# Side-chain recognition in a minibinder for DNA polymerase III subunit chi

The target was DNA polymerase III subunit chi from Gammaproteobacteria.

Target sequence: MTRIDFYLLSSKHANASERTACRLAEKAYNLRHAIYIHTGSQQRTAQMDNLLWTFRDGSFIPHQMHGQDESHNSPVIIGHQTSPDEELTTHHQLLINLDQTVPSFFSRFERVAEIVSADEQQRQAARERFRFYRERGYELETHELAG

Starting binder sequence: MSALIEFIEKLIEHAEEMSLKNFLKLAIRYAQKKSERAEDPVDKTILRAIYDILLELWEEYQKNPGDPDVEKKVRAEVLIALRKYRALAEELSQ

In silico complex, binder last:
Amino acid sequence: MTRIDFYLLSSKHANASERTACRLAEKAYNLRHAIYIHTGSQQRTAQMDNLLWTFRDGSFIPHQMHGQDESHNSPVIIGHQTSPDEELTTHHQLLINLDQTVPSFFSRFERVAEIVSADEQQRQAARERFRFYRERGYELETHELAG
Amino acid sequence: MSALIEFIEKLIEHAEEMSLKNFLKLAIRYAQKKSERAEDPVDKTILRAIYDILLELWEEYQKNPGDPDVEKKVRAEVLIALRKYRALAEELSQ
Repeated sequence: MTRIDFYLLSSKHANASERTACRLAEKAYNLRHAIYIHTGSQQRTAQMDNLLWTFRDGSFIPHQMHGQDESHNSPVIIGHQTSPDEELTTHHQLLINLDQTVPSFFSRFERVAEIVSADEQQRQAARERFRFYRERGYELETHELAG
Repeated sequence: MSALIEFIEKLIEHAEEMSLKNFLKLAIRYAQKKSERAEDPVDKTILRAIYDILLELWEEYQKNPGDPDVEKKVRAEVLIALRKYRALAEELSQ
């Protein structure tokens, strides 16, 4: 049902995961998908919002932070919700996960993109997320990116 | 195609597709952020000019928000301005 794609980054740049999330969101937006980017905190949500404005000079990706506008009409929503009661009702095509844990509402999405930085601690957390999905029988694919 | 021309073409496309209010709010912020980051002085100048005209048209829109005649007029003016700056960007890239 939900497909899980792990993106393993080789770059050690501090914002490699965030920039990868921007590129994935742009590709999905160009396919007219509705995207939710899950972060671990309000600070990281604001950082992602700011990065989407400028990550690529030619880009234009309509986006907003969760709660910024009650309508949630933007194709890309960025948030740090930890509860199913706070999830969006309309953005179920792609979840991009920048957090260290699997969000409880992941199974409502058609696809989950799990982004894994080159940091070893981050990779260990990702192995736990990979095991979580595999033990539950989700379809898993792994992609290596230079990052 | 240059990143500046690509951006202007995306603005033109979205100006035709989105509600005028949502388009102007996003496009003004995009032009501002990109102009601040731009290193090429020609790109920076064109991006700043786009920001200035979109902000002026936003102020015109806000005088009568939701009026269909105002929205039609402002949207037309947005498209004329964006096509002008696309042509300028194309000329200066040669």

All structures and binding outcomes described here came from computation rather than measurement.

## 1. F7Q and E17W

In the binder's first helix, Phe7 lay against target Gly58 and Phe60, and Glu17 formed a salt bridge with target Arg32. With F7Q and E17W, predicted binding was far weaker, and the starting design was retained. Gln7 hydrogen-bonded to the target's Asp57 backbone, while Trp17 only grazed its Tyr29 and Arg32. The new bond probably could not repay the loss of both aromatic packing and a charge pair.

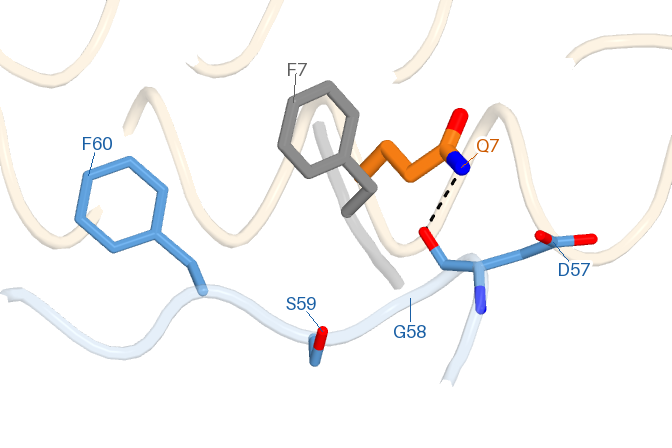
F7Q beside target Asp57, Gly58, Ser59 and Phe60, with the old side chain gray, the new one orange and target residues blue. Throughout, dashed lines are the polar contacts of just the one model drawn; the text counts only contacts that most of the models share.

## 2. E6D and L11F

Binder Glu6 paired with target Arg56 and touched Gly58, while binder Leu11 met target Phe60. The variant scored far below the starting design in silico and was discarded. Asp6, one carbon shorter, made no salt bridge. Phe11 still reached target Phe60, but binder Phe7 lost that contact, suggesting crowding around the ring.

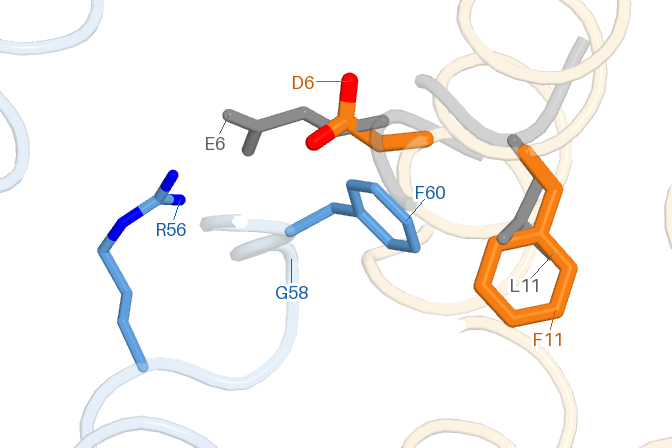
E6D and L11F with target Arg56, Gly58 and Phe60.

## 3. R37L

Arg37, in the binder's second helix, rested against target Thr54. Replacing it with leucine lowered predicted affinity, so arginine stayed. Leu37 kept the contact, and binder Lys33 gained a hydrogen bond to target Asn50. These contacts did not explain the decline.

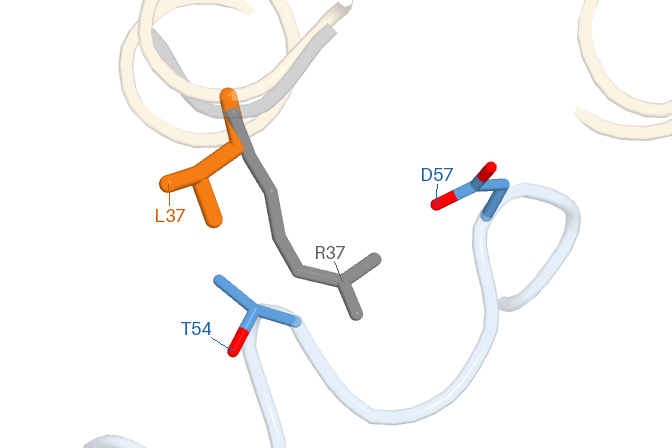
R37L with target Thr54 and Asp57.

## 4. L26N and R29K

On the same helix, Leu26 touched target Trp53, Phe60 and Pro62, and Arg29 leaned on Trp53. This variant came out ahead in the prediction and became the best design so far. Asn26 gave up target Trp53 but hydrogen-bonded to the His63 backbone, while Lys29 preserved the tryptophan contact. Binder Met18 now reached target Pro62, and binder Phe23 and Ala27 reached target Phe60. Smaller side chains may have let the helix settle closer, though neither substitution could be credited alone.

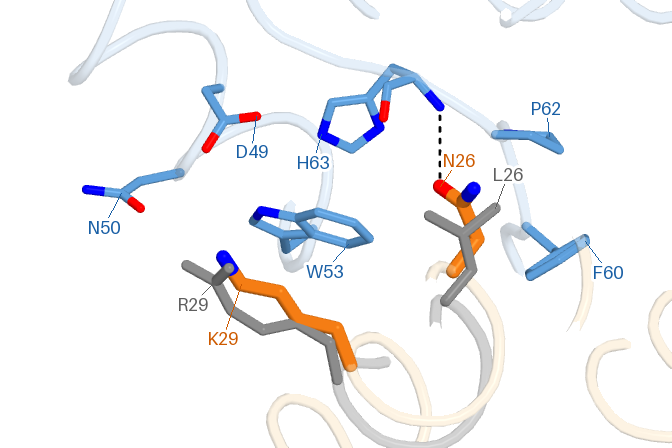
L26N and R29K with target Asp49, Asn50, Trp53, Phe60, Pro62 and His63.

## 5. F7Y and K10L

Binder Phe7 covered target Gly58 and Phe60; binder Lys10 touched target Ser59 and Phe60, close to the like-charged Arg56. Predicted binding fell sharply, and neither substitution was kept. Tyr7 contacted target Asp57 instead, and Leu10 retained only Phe60. Any relief of charge repulsion was apparently outweighed, perhaps because the added hydroxyl displaced the ring at position 7.

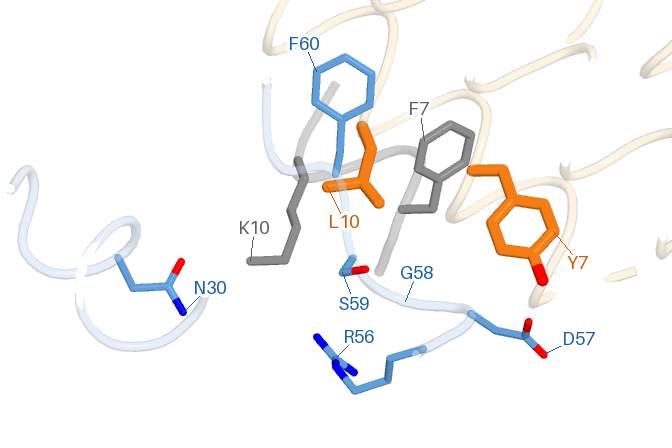
K10L and F7Y with target Asn30, Arg56, Asp57, Gly58, Ser59 and Phe60.

## 6. K34Y and R37Q

The binder's Lys34 hydrogen-bonded to the backbone of target Arg56, Asp57 and Ser59, and its Arg37 touched target Thr54. The variant badly underperformed the best design so far in silico and was dropped. Tyr34 bonded to target Arg56 and Ser59 but lost Asp57, while Gln37 stayed against Thr54. Both substitutions removed positive charge, and a neutral hydroxyl was probably a poor replacement for an ammonium group among backbone carbonyls.

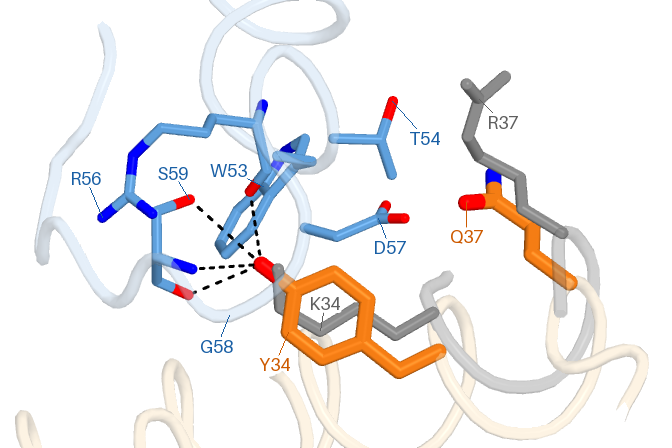
K34Y and R37Q with target Trp53, Thr54, Arg56, Asp57, Gly58 and Ser59.

## 7. F7N and K29G

These substitutions replaced binder Phe7, which met target Gly58 and Phe60, and binder Lys29, which met target Trp53. Predicted affinity was much lower, and both were rejected. The binder could not be placed reliably, so its new contacts were unknown. Stripping packing from both helices was a plausible cause, and glycine may also have destabilized the second.

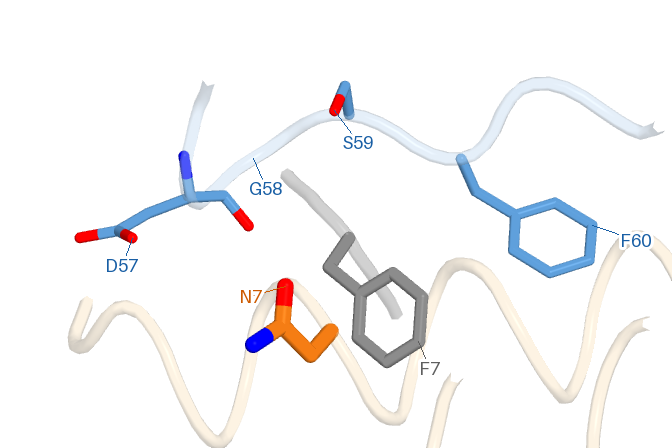
F7N with target Asp57, Gly58, Ser59 and Phe60.

## 8. E90K

Glu90, in the binder's fourth helix, had no lasting contact with the target. Reversing its charge left predicted binding essentially unchanged, and the substitution was not adopted. Lys90 was equally uninvolved, consistent with a position outside the interface.

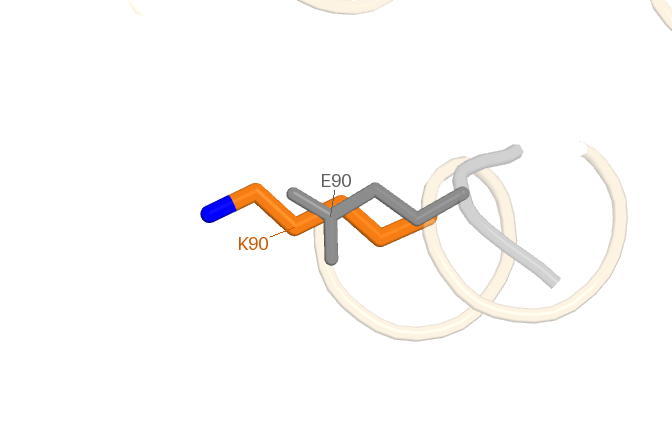
E90K, with no target residue near enough to be drawn.

## 9. Y30M and K33V

Binder Tyr30 hydrogen-bonded to the backbone of target Leu52 and Ile61 and lay against Trp53, Phe60, Ile61 and His63. Binder Lys33 only brushed target Trp53 and Thr54. The variant came out behind in the prediction and was set aside. Met30 kept most of the packing without the hydrogen bonds, and Val33 pressed against target Trp53 and Thr54. Either the lost bonds or the lost lysine might have been responsible; valine is also a poor helix former.

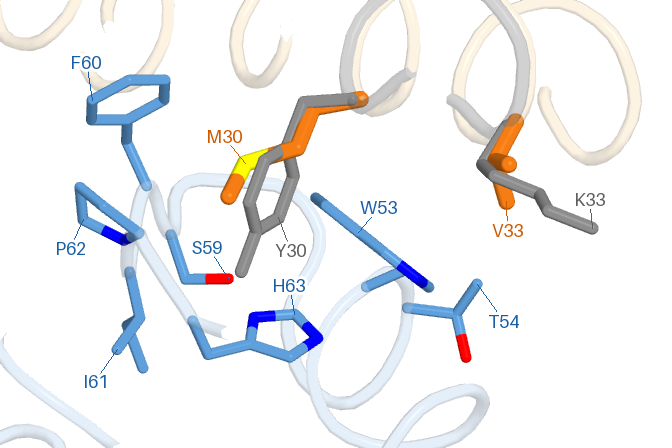
Y30M and K33V with target Trp53, Thr54, Ser59, Phe60, Ile61, Pro62 and His63.

## 10. E13H and A27D

The binder's Glu13 formed a salt bridge with target Arg32, and its Ala27 sat against target Phe60. Computed binding was far weaker with these substitutions, so neither was retained. No trustworthy binding geometry emerged. Forcing a carboxylate against an aromatic ring was likely costly, and the charge pair was removed as well.

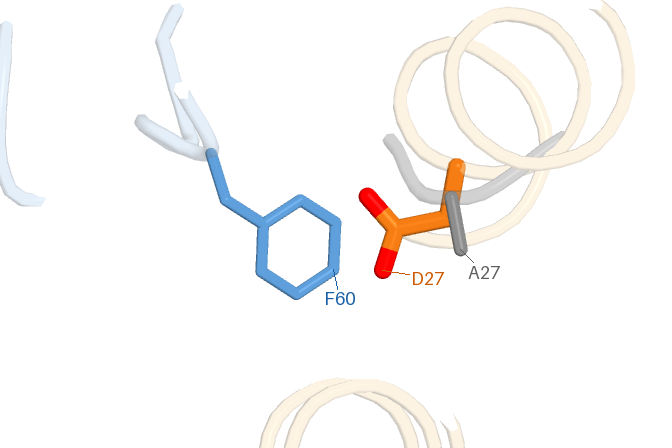
A27D beside target Phe60.

## 11. N26V

Binder Asn26 touched target Phe60 and Pro62 and hydrogen-bonded to the His63 backbone. Valine raised predicted affinity, and this variant became the best design so far. Val26 gave up the hydrogen bond but restored contact with target Trp53 while keeping Phe60 and Pro62. The gain came despite losing a salt bridge from binder Lys25 to target Asp69, and contacts from binder Phe7 and Ala27 to target Phe60. A compact nonpolar group seemed to suit this hydrophobic patch better than an amide.

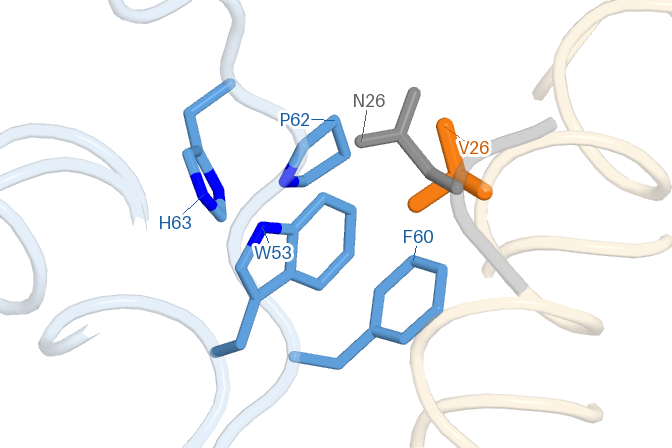
N26V with target Trp53, Phe60, Pro62 and His63.

## 12. K10F and L11Q

Binder Lys10 ran along target Gly58, Ser59 and Phe60, near Arg56, and binder Leu11 also touched target Phe60. In silico, the variant scored below the best design so far and went no further. Both new residues touched Phe60, but Phe10 lacked the lysine's other loop contacts. That loss, or placing polar Gln11 against a ring, may have outweighed the reduced repulsion.

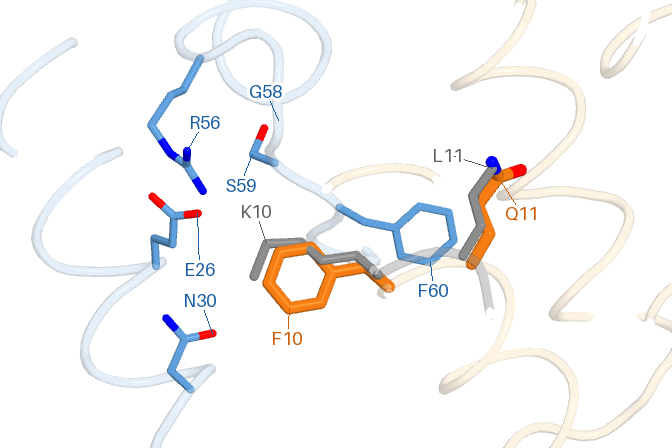
K10F and L11Q with target Glu26, Asn30, Arg56, Gly58, Ser59 and Phe60.

## 13. L11W and K33L

The binder's Leu11 and Lys33 rested on target Phe60 and Trp53, respectively. Predicted affinity dropped steeply, and both original residues stayed. Trp11 and Leu33 kept the same partners, but binder Lys34 lost its bond to the target's Ser59 backbone. That bond had also vanished in the variant containing L11F, hinting that bulk at position 11 disturbed the fit against the loop.

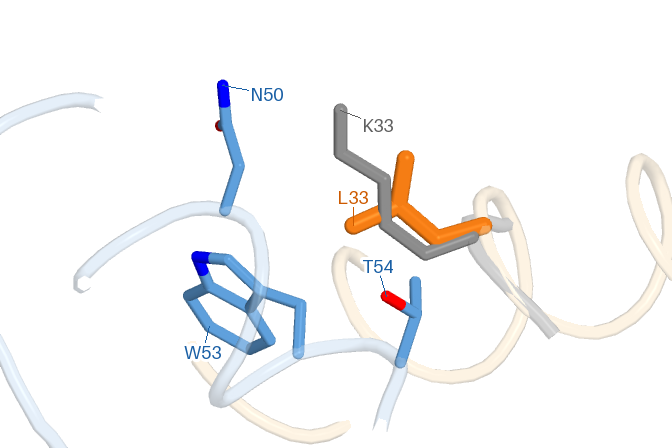
K33L with target Asn50, Trp53 and Thr54.

## 14. K33R

Here binder Lys33, lying against target Trp53, was replaced on its own. The arginine variant underperformed in silico and was not carried forward. Arg33 kept the charge and the tryptophan contact and added a hydrogen bond to target Asn50. The contacts offered no clear reason for the result, and showed that an extra bond did not guarantee a predicted gain.

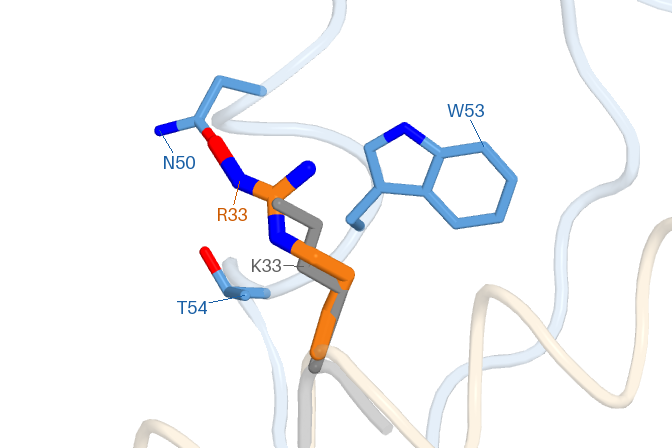
K33R with target Asn50, Trp53 and Thr54.

## 15. N22F and Y30A

Binder Asn22 scarcely reached target Glu70, whereas binder Tyr30 bonded to the target's Leu52 and Ile61 backbone and touched Trp53, Phe60 and Ile61. Predicted binding was stronger, making this the best design so far. Phe22 spread across target Pro62, Gln64, Ser74 and Pro75. Ala30 still touched target Trp53 and Phe60, although the tyrosine's hydrogen bonds were gone, as was the salt bridge from binder Glu13 to target Arg32. The new aromatic packing may have paid for these losses, or alanine may have allowed a closer approach; the paired substitutions left this unresolved.

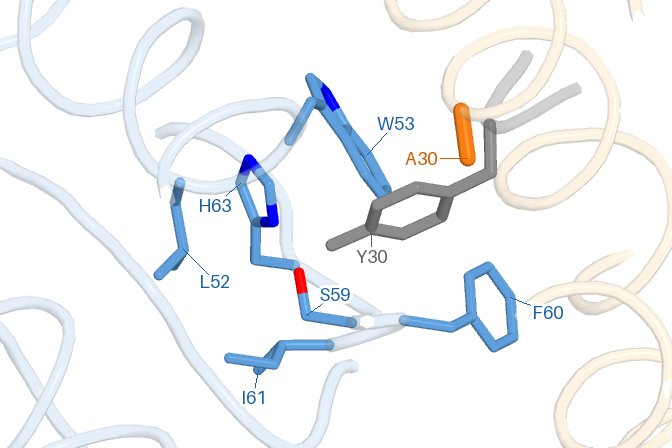
Y30A with target Leu52, Trp53, Ser59, Phe60, Ile61 and His63.

## 16. E17L

By this stage, binder Glu17 made only glancing contact with target Arg32. The leucine variant came out about level in the prediction, and glutamate was kept. Leu17 was just as marginal, suggesting that this position now contributed little.

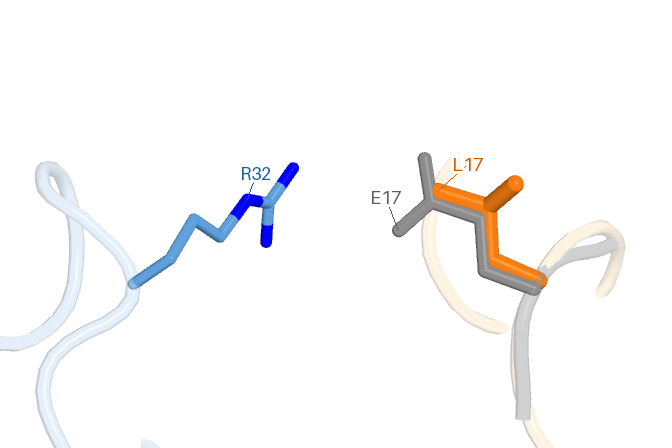
E17L beside target Arg32.

## The final design and what the target favored

Variant 15 was the best overall. It carried N22F, L26V, R29K and Y30A, all in the second helix, and its predicted binding was far stronger than that of the starting design, with a confidently modelled interface.

Final binder sequence: MSALIEFIEKLIEHAEEMSLKFFLKVAIKAAQKKSERAEDPVDKTILRAIYDILLELWEEYQKNPGDPDVEKKVRAEVLIALRKYRALAEELSQ

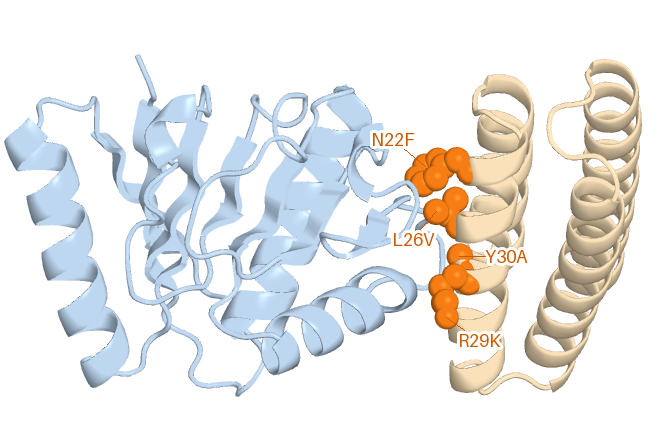
The final complex, with the target pale blue, the binder pale orange and side chains that differ from the start as orange spheres.

The predictions favored close nonpolar packing around target Trp53, Phe60 and Pro62. On the binder, this meant phenylalanine at 7, leucine at 11 and compact valine at 26, with His14 also covering the patch and bonding to target Tyr29. Phenylalanine at 22, reaching toward target Pro75, was favored together with alanine at 30.

Around this core, the favored designs used long, charged side chains. Binder Glu6 paired with target Arg56, and binder Lys21 and Lys25 with target Asp69. The binder's Lys29 and Lys33 lay along target Trp53, its Arg37 met target Thr54, and its Lys34 bonded to the target backbone between Trp53 and Ser59. Binder Lys10 remained despite the like charge nearby, while positions 17 and 90 were indifferent to the substitutions tried.

The predictions argued against leucine at binder position 37 and arginine at 33. Less directly, since they came in pairs, they disfavored polar groups at 7, large rings or an amide at 11, a shorter acid at 6, a charge at 27, glycine at 29 and loss of lysine at 10 or 34. Overall, they favored a snug fit to the hydrophobic patch over additional hydrogen bonds.